Student: How does a nanobody grip a surface where glutamates crowd around an exposed tryptophan? Burying those charges without partners should be costly. The protein is a bacterial HTH arsR-type domain-containing protein.

Target: MSMQPGDETESTPHRHPPRSASGQPPASAMERTAQLFRALGDTPRLRLLHLLLEGEWCVSELVATTGEKFSTMSQRLRILRSEGLVNRRRDGNHIFYSLQDQHVADLIRTAVAHAMELESVDVPIDPNTDAD

Starting nanobody, numbered sequentially along the chain: EVQLVESGGGVVQPGGSLRLSCAASGSIDRIYRMAWYRQAPGKQRELVALILSSGITGSADSVKGRFTISRVNAKDTVYLQMNSLRPEDTALYYCYMYNEVNGELGGYWGQGTLVTVSS

Backbone model:
Amino acid sequence: MSMQPGDETESTPHRHPPRSASGQPPASAMERTAQLFRALGDTPRLRLLHLLLEGEWCVSELVATTGEKFSTMSQRLRILRSEGLVNRRRDGNHIFYSLQDQHVADLIRTAVAHAMELESVDVPIDPNTDAD
Amino acid sequence: EVQLVESGGGVVQPGGSLRLSCAASGSIDRIYRMAWYRQAPGKQRELVALILSSGITGSADSVKGRFTISRVNAKDTVYLQMNSLRPEDTALYYCYMYNEVNGELGGYWGQGTLVTVSS
Repeated sequence: MSMQPGDETESTPHRHPPRSASGQPPASAMERTAQLFRALGDTPRLRLLHLLLEGEWCVSELVATTGEKFSTMSQRLRILRSEGLVNRRRDGNHIFYSLQDQHVADLIRTAVAHAMELESVDVPIDPNTDAD
Repeated sequence: EVQLVESGGGVVQPGGSLRLSCAASGSIDRIYRMAWYRQAPGKQRELVALILSSGITGSADSVKGRFTISRVNAKDTVYLQMNSLRPEDTALYYCYMYNEVNGELGGYWGQGTLVTVSS
């Protein structure tokens, strides 16, 4: 039944876009990066991606943890998959989701760590904050 | 090899209580989450409840307020306290743990313990 987490980055090799003579990324790479950050600019999506740092999850586990409706969670996962942020894997009757690759994981981990540093500097923790 | 052993199943009347336990053995670097699933005859296996390493818990709507998942600090043991049992809770209950073993993440399942709720 259970499977070890596979190589979640086994698809196509990662490509670096060409750089300009000044070392700047091409405009298309900046547009794709901006789109990525727009997709991440949503607290429910960030909360979900943060949970996925701990490996693959099935939709039922995510629903039980977050308290959200199954349909809402499924739609959110579909959107994140279309944005290239999560992978989907079927194992029998269960569908599992995980972060797309290590780059996504590092991005989420670093962003949250930075936000927590800002929150901890001489400022009391708000017990009603959802982000923790 | 990691092994999960469930216990505590049995026959109980509607309205009764049972406490399931699950112990993990083997060399486990870290346990990320522990859960109980169940499978009734002719049905697909479904999540019942889970607990994260942080202590945060979650449960299926069908068991909220009746079932409580818990763990003992520093032990690889998880419990499911089942109260106000109903005939529809009759199922084979499986322990599941998502672990790190030798640097690799993976899910591990127990063999299941049978819970029968009948008059």

Tutor: It needs polar partners alongside nonpolar packing. The structures and the direction of every binding change here are computed, with no measurement to confirm them. Initially, binder Arg33 forms a salt bridge with target Glu61, which binder Tyr37 also hydrogen bonds. Binder Leu50 and Leu52 rest against target Trp57.

Student: What does L52F in CDR2 do?

Tutor: It is predicted to destabilize the complex greatly. Leucine lies against target Trp57, but phenylalanine yields no reliable pose. The larger ring may not fit this particular arrangement.

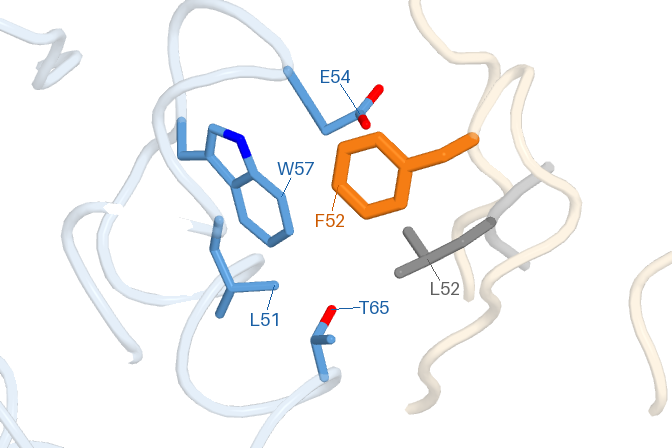
L52F near target Glu54 and Trp57, with the old side chain gray, the new one orange and target residues blue. Each close-up shows one of several predicted models, with close polar atoms joined by dashes; the discussion ignores those that don't recur across predictions.

Student: And Y98S in CDR3?

Tutor: A large stabilization is predicted, making this the running best. Serine gives up tyrosine's packing on target Gly55 and Glu56 but keeps the hydrogen bond to the Glu56 backbone. The pose shifts: binder Tyr32 reaches target Gly55, Tyr37 meets target His94, and the Arg45 backbone bonds to target Asn93. Removing bulk probably lets the nanobody settle differently.

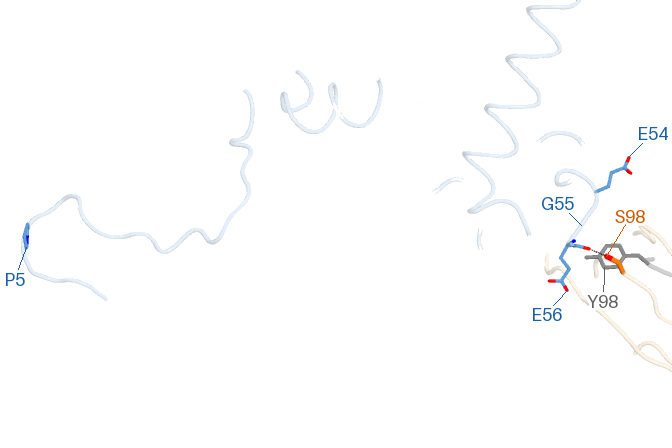
Y98S beside target Glu54, Gly55 and Glu56.

Student: What about L50Y and L52F in CDR2, with G107P in CDR3?

Tutor: Together they are predicted to destabilize the complex severely. The leucines touch target Glu61 and Trp57, while the glycine grazes target Glu56 and Arg89. The mutant has no dependable pose, so crowding and loop stiffening are only guesses.

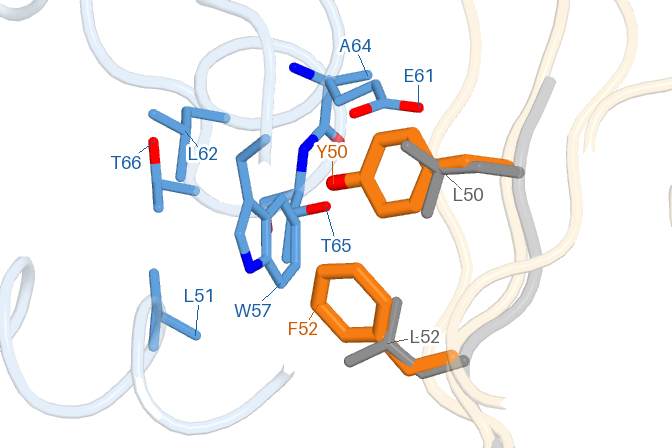
L52F and L50Y laid onto the earlier pose, near target Trp57, Glu61 and Ala64.

Student: How do A35I in CDR1 and S59T in CDR2 fare?

Tutor: The prediction is strong destabilization, with the pose left uncertain. The original residues only brush target Glu61 and Ala64, respectively. Both replacements branch near the backbone and may be awkward to accommodate.

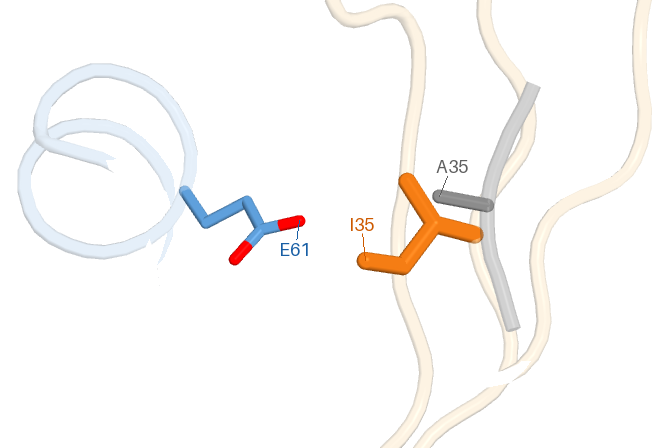
A35I near target Glu61.

Student: Suppose we combine Y32V in CDR1 with S59R and G107Y?

Tutor: That is predicted to destabilize the complex badly, and no convincing pose emerges. Valine removes a ring lying on target Glu54 and Gly55, while two small residues at the interface's edge become large. The effects cannot be separated.

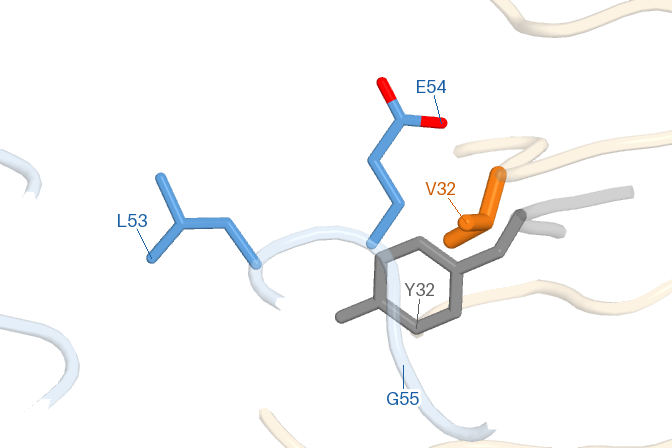
Y32V beside target Leu53, Glu54 and Gly55.

Student: What happens with R33K in CDR1 and S59F?

Tutor: The pair is predicted to stabilize the complex and joins Y98S in the running best. Lysine keeps arginine's salt bridge to target Glu61 and its bond to the Glu56 backbone. It now packs against Glu61, leaving Trp57 and the Glu54 backbone. Phe59, like serine, merely skims target Ala64, and binder Trp109 gains packing on target Asp91 and Phe96. A slimmer cation may suit this acidic spot, but neither mutation earns the credit alone.

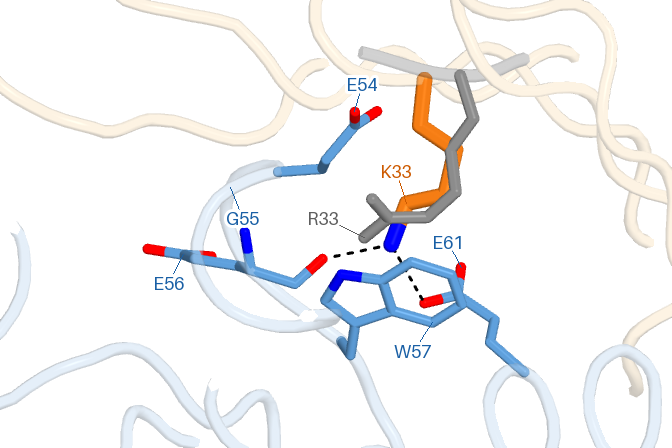
R33K among target Glu54, Glu56, Trp57 and Glu61.

Student: And Y32P alone?

Tutor: It is predicted to destabilize the complex. Proline retains tyrosine's contact with target Glu54 but misses Gly55. Binder Ser98 also loses its bond to the target Glu56 backbone, and Trp109 leaves target His94, suggesting the disturbance spreads.

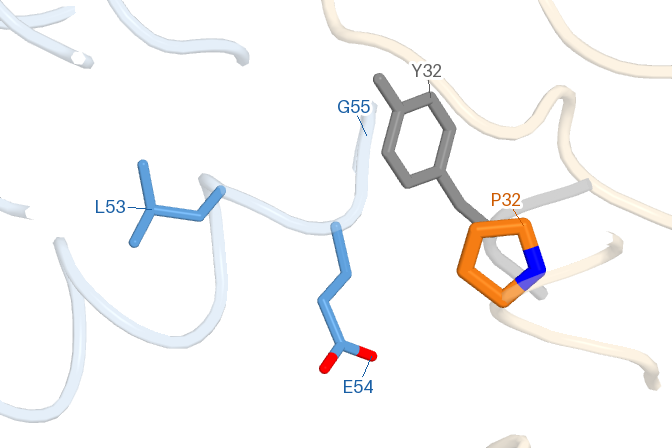
Y32P next to target Leu53, Glu54 and Gly55.

Student: What does G107W do?

Tutor: Predicted stability is essentially unchanged, so the running best stands. Glycine hardly reaches target Arg89, whereas tryptophan packs on it and on Glu56, and binder Tyr96 gains a bond to Glu56. Losing the same Ser98 and Trp109 contacts as before may cancel those gains.

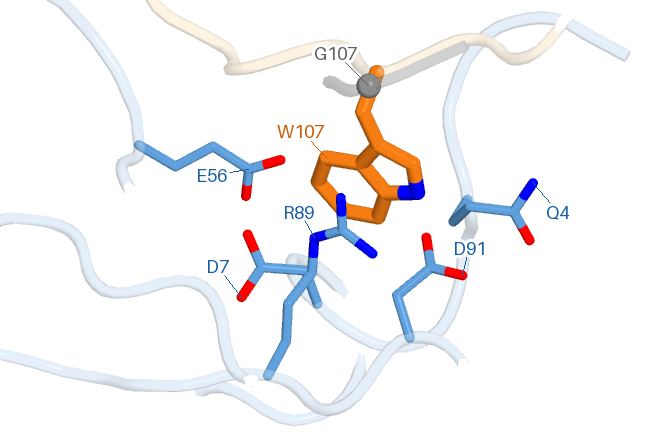
G107W near target Glu56, Arg89 and Asp91, with the old binder laid onto the new pose.

Student: How about K33R and F59S, plus L105N in CDR3?

Tutor: These are predicted to destabilize the complex heavily, leaving no trustworthy pose. Two mutations undo the previous gain. The third puts a polar amide where leucine covers target Gly55 and Glu56, possibly compounding the loss.

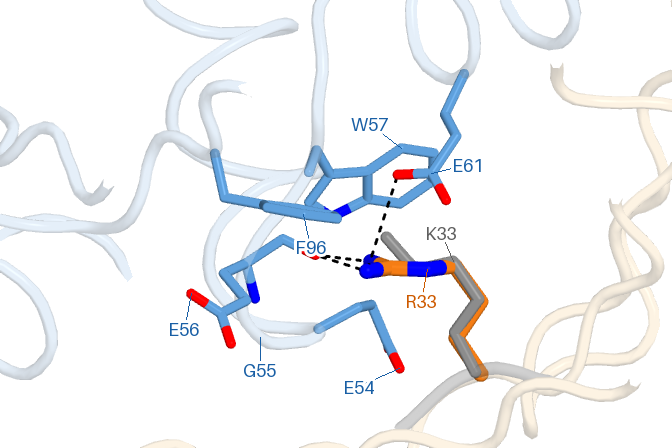
K33R near target Glu56, Trp57 and Glu61.

Student: And L52F with N99A in CDR3?

Tutor: Destabilization is predicted. Phe52 keeps leucine's packing on target Trp57 and adds Glu54, while neither residue at binder position 99 makes steady contact. Binder Tyr96 gains a bond to target Glu56, but Lys33 stops packing on target Glu61 and Trp109 leaves target His94. The ring's extra reach may not repay those losses.

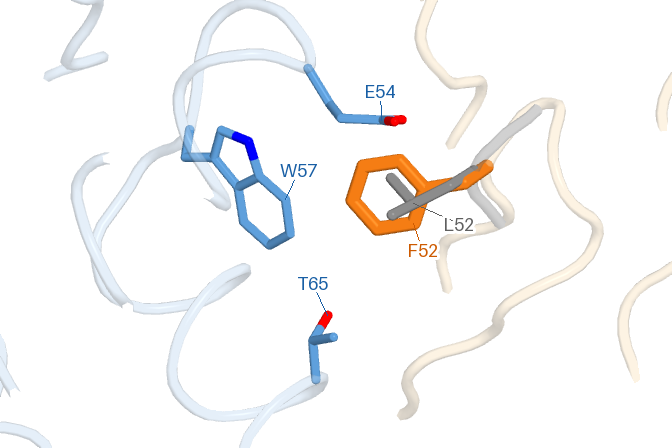
L52F with target Glu54, Trp57 and Thr65.

Student: What comes of K33M, F59M and S98Y?

Tutor: The complex is predicted to be far less stable, with no well-defined pose. Methionine cannot replace lysine's salt bridge to target Glu61, and tyrosine restores bulk beside target Glu56. Either could hurt, as could changing the residue near target Ala64.

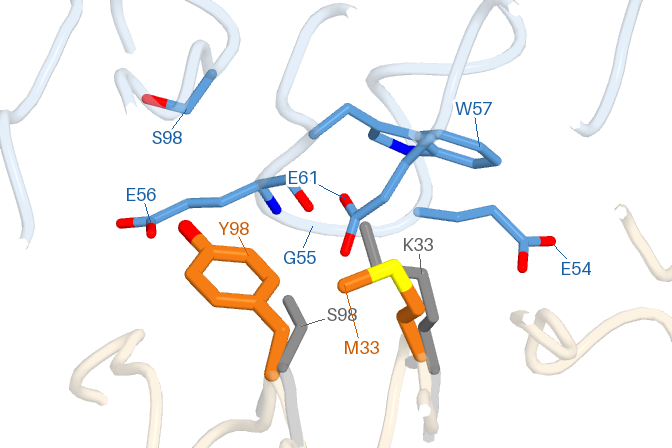
S98Y and K33M laid onto the earlier pose, near target Gly55, Glu56 and Glu61.

Student: What about L105N by itself?

Tutor: It is predicted to destabilize the complex. Asparagine still touches target Glu56 but no longer Gly55. Binder Tyr32 gains a bond to the Glu56 backbone as Ser98 loses one, and Trp109 comes off target Asp91 and Phe96. Leucine's nonpolar bulk seems to help seat this loop.

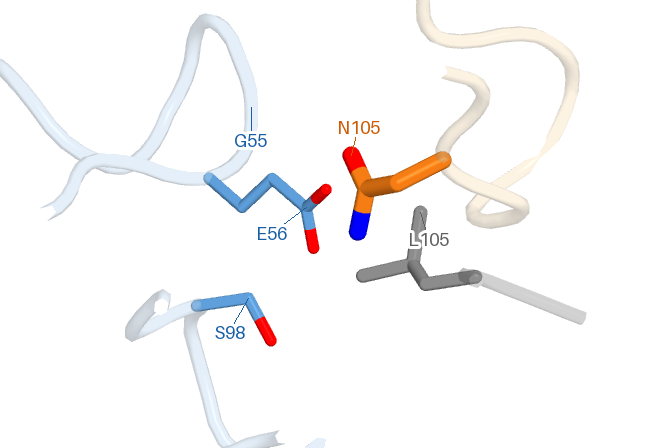
L105N beside target Gly55 and Glu56.

Student: And Y32P and L52F with E104K in CDR3?

Tutor: The combination is predicted to stabilize the complex, and all three enter the running best. Pro32 retreats from target Gly55 and only grazes Glu54, while Phe52 spans Glu54 and Trp57. Binder Ser54 now bonds to target Glu54, and the Arg45 side chain engages target His94 in place of its backbone. Binder Ser98's bond and Tyr37's packing on target Glu61 go.

Student: Yet two of those mutations appeared in less stable mutants.

Tutor: Context evidently matters. Proline may make room for the ring near target Glu54. Lys104, like the glutamate it replaces, has no steady contact, but could ease repulsion from the acidic surface. Neither idea is isolated here.

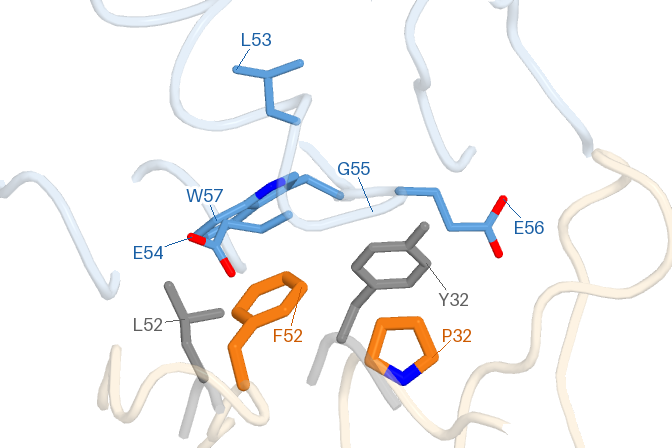
L52F and Y32P around target Glu54, Gly55 and Trp57.

Student: What does Y96I in CDR3 do?

Tutor: It is predicted to destabilize the complex sharply. Tyrosine bonds to target Arg89 and packs on target Phe96, while isoleucine holds neither. Binder Leu105 trades its backbone bond to Arg89 for packing, and Arg45 releases target His94. The ring and hydroxyl probably anchor this side of the interface.

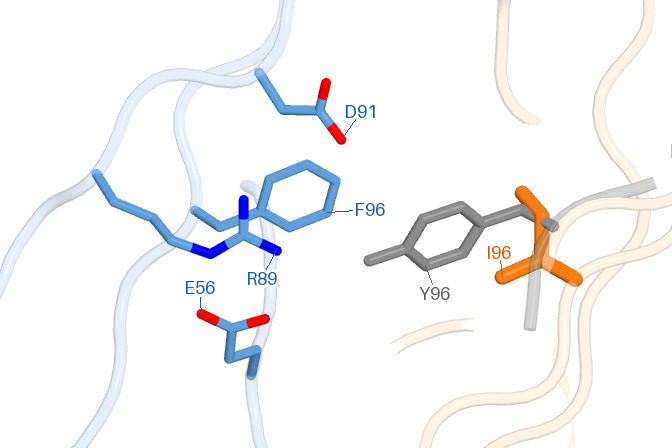
Y96I near target Arg89, Asp91 and Phe96.

Student: How do F52Y and S54Y in CDR2 fare?

Tutor: A major destabilization is predicted, and the pose becomes unreliable. Phe52 lies on target Glu54 and Trp57, and binder Ser54 bonds to that glutamate. Two tyrosines may overcrowd the spot.

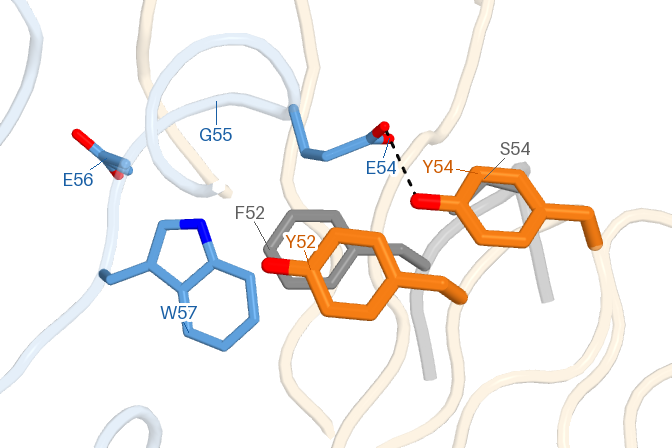
F52Y and S54Y near target Glu54 and Trp57.

Student: And S54N with G58D, also in CDR2?

Tutor: They are predicted to destabilize the complex greatly, with no credible pose. Asparagine may not reproduce serine's bond to target Glu54. Aspartate adds negative charge near an acidic surface, where glycine just skirts target Ala64 and Thr65.

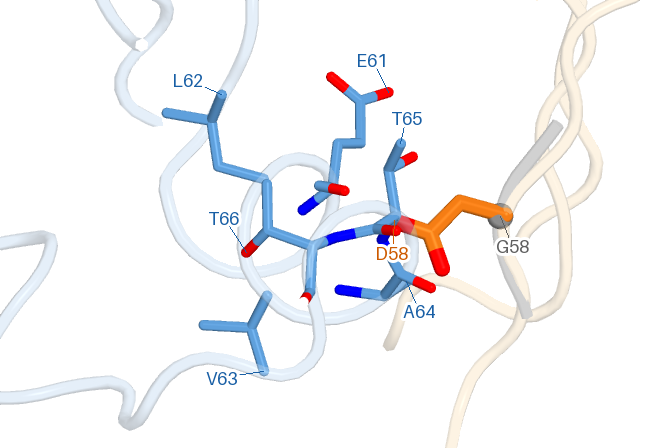
G58D laid onto the earlier pose, near target Glu61, Ala64 and Thr65.

Student: What about T57P and F59Y in that loop?

Tutor: The model predicts strong destabilization. The backbones of binder Thr57 and Phe59 hydrogen bond to target Thr65 and Ala64, and both bonds fade to glancing contacts. Binder Ile56 leaves target Glu54, and Arg45 swaps its side-chain hold on target His94 for a backbone bond. Proline lacks a backbone NH and restricts shape, which may contribute.

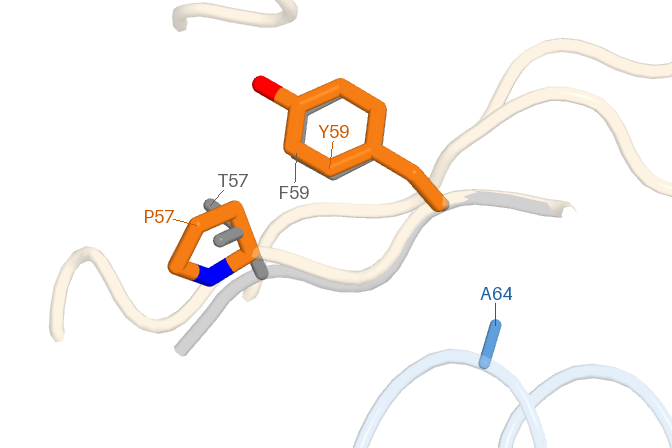
F59Y and T57P near target Ala64.

Student: And L50Y, F52E and L105P?

Tutor: This set is predicted to destabilize the complex severely, and no firm pose results. It alters both residues packed on target Trp57, placing an acid near target Glu54. Proline could also disrupt binder Leu105's packing on target Glu56 and backbone bond to Arg89.

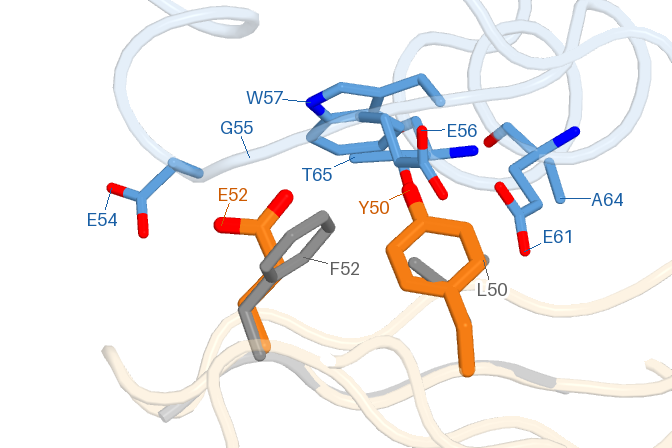
F52E and L50Y laid onto the earlier pose, near target Glu54, Trp57 and Glu61.

Student: Which design is best overall?

Tutor: The one carrying Y32P, R33K, L52F, S59F, Y98S and E104K. Its modelled interface is confident, and its complex is predicted to be far more stable than the starting one.

Final nanobody: EVQLVESGGGVVQPGGSLRLSCAASGSIDRIPKMAWYRQAPGKQRELVALIFSSGITGFADSVKGRFTISRVNAKDTVYLQMNSLRPEDTALYYCYMSNEVNGKLGGYWGQGTLVTVSS

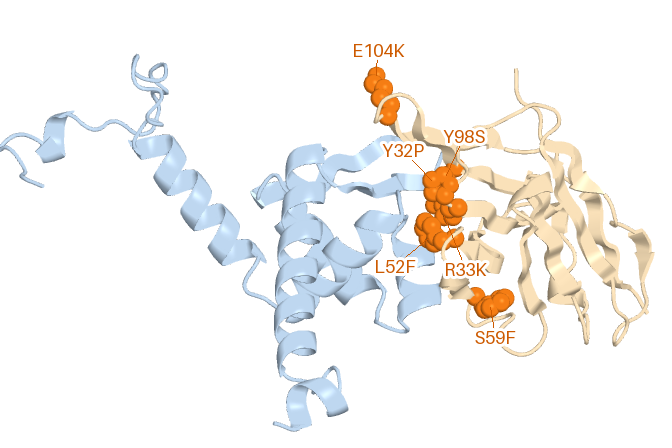
The whole final complex, with the target pale blue, the binder pale orange and side chains that differ from the start as orange spheres.

Student: So what does this target want?

Tutor: The predictions favor a cation at binder position 33 and the Tyr37 hydroxyl to satisfy target Glu61, with nonpolar residues at 47, 50 and 52 covering Glu61 and Trp57. Phenylalanine at 52 helps only as part of a combination, if at all. They favor small Ser98, nonpolar Leu105 against target Glu56, and Tyr96 linking target Arg89 and Phe96. Binder Arg45 and Trp109 hold target His94 and Asp91, while CDR2 offers Ser54 to target Glu54 and backbone bonds to Ala64 and Thr65.

The clearest things to avoid are tyrosine's bulk at binder position 98, isoleucine at 96 and asparagine at 105. Evidence from combined mutations also cautions against losing the charge at 33, or putting acids, tyrosines or proline into CDR2.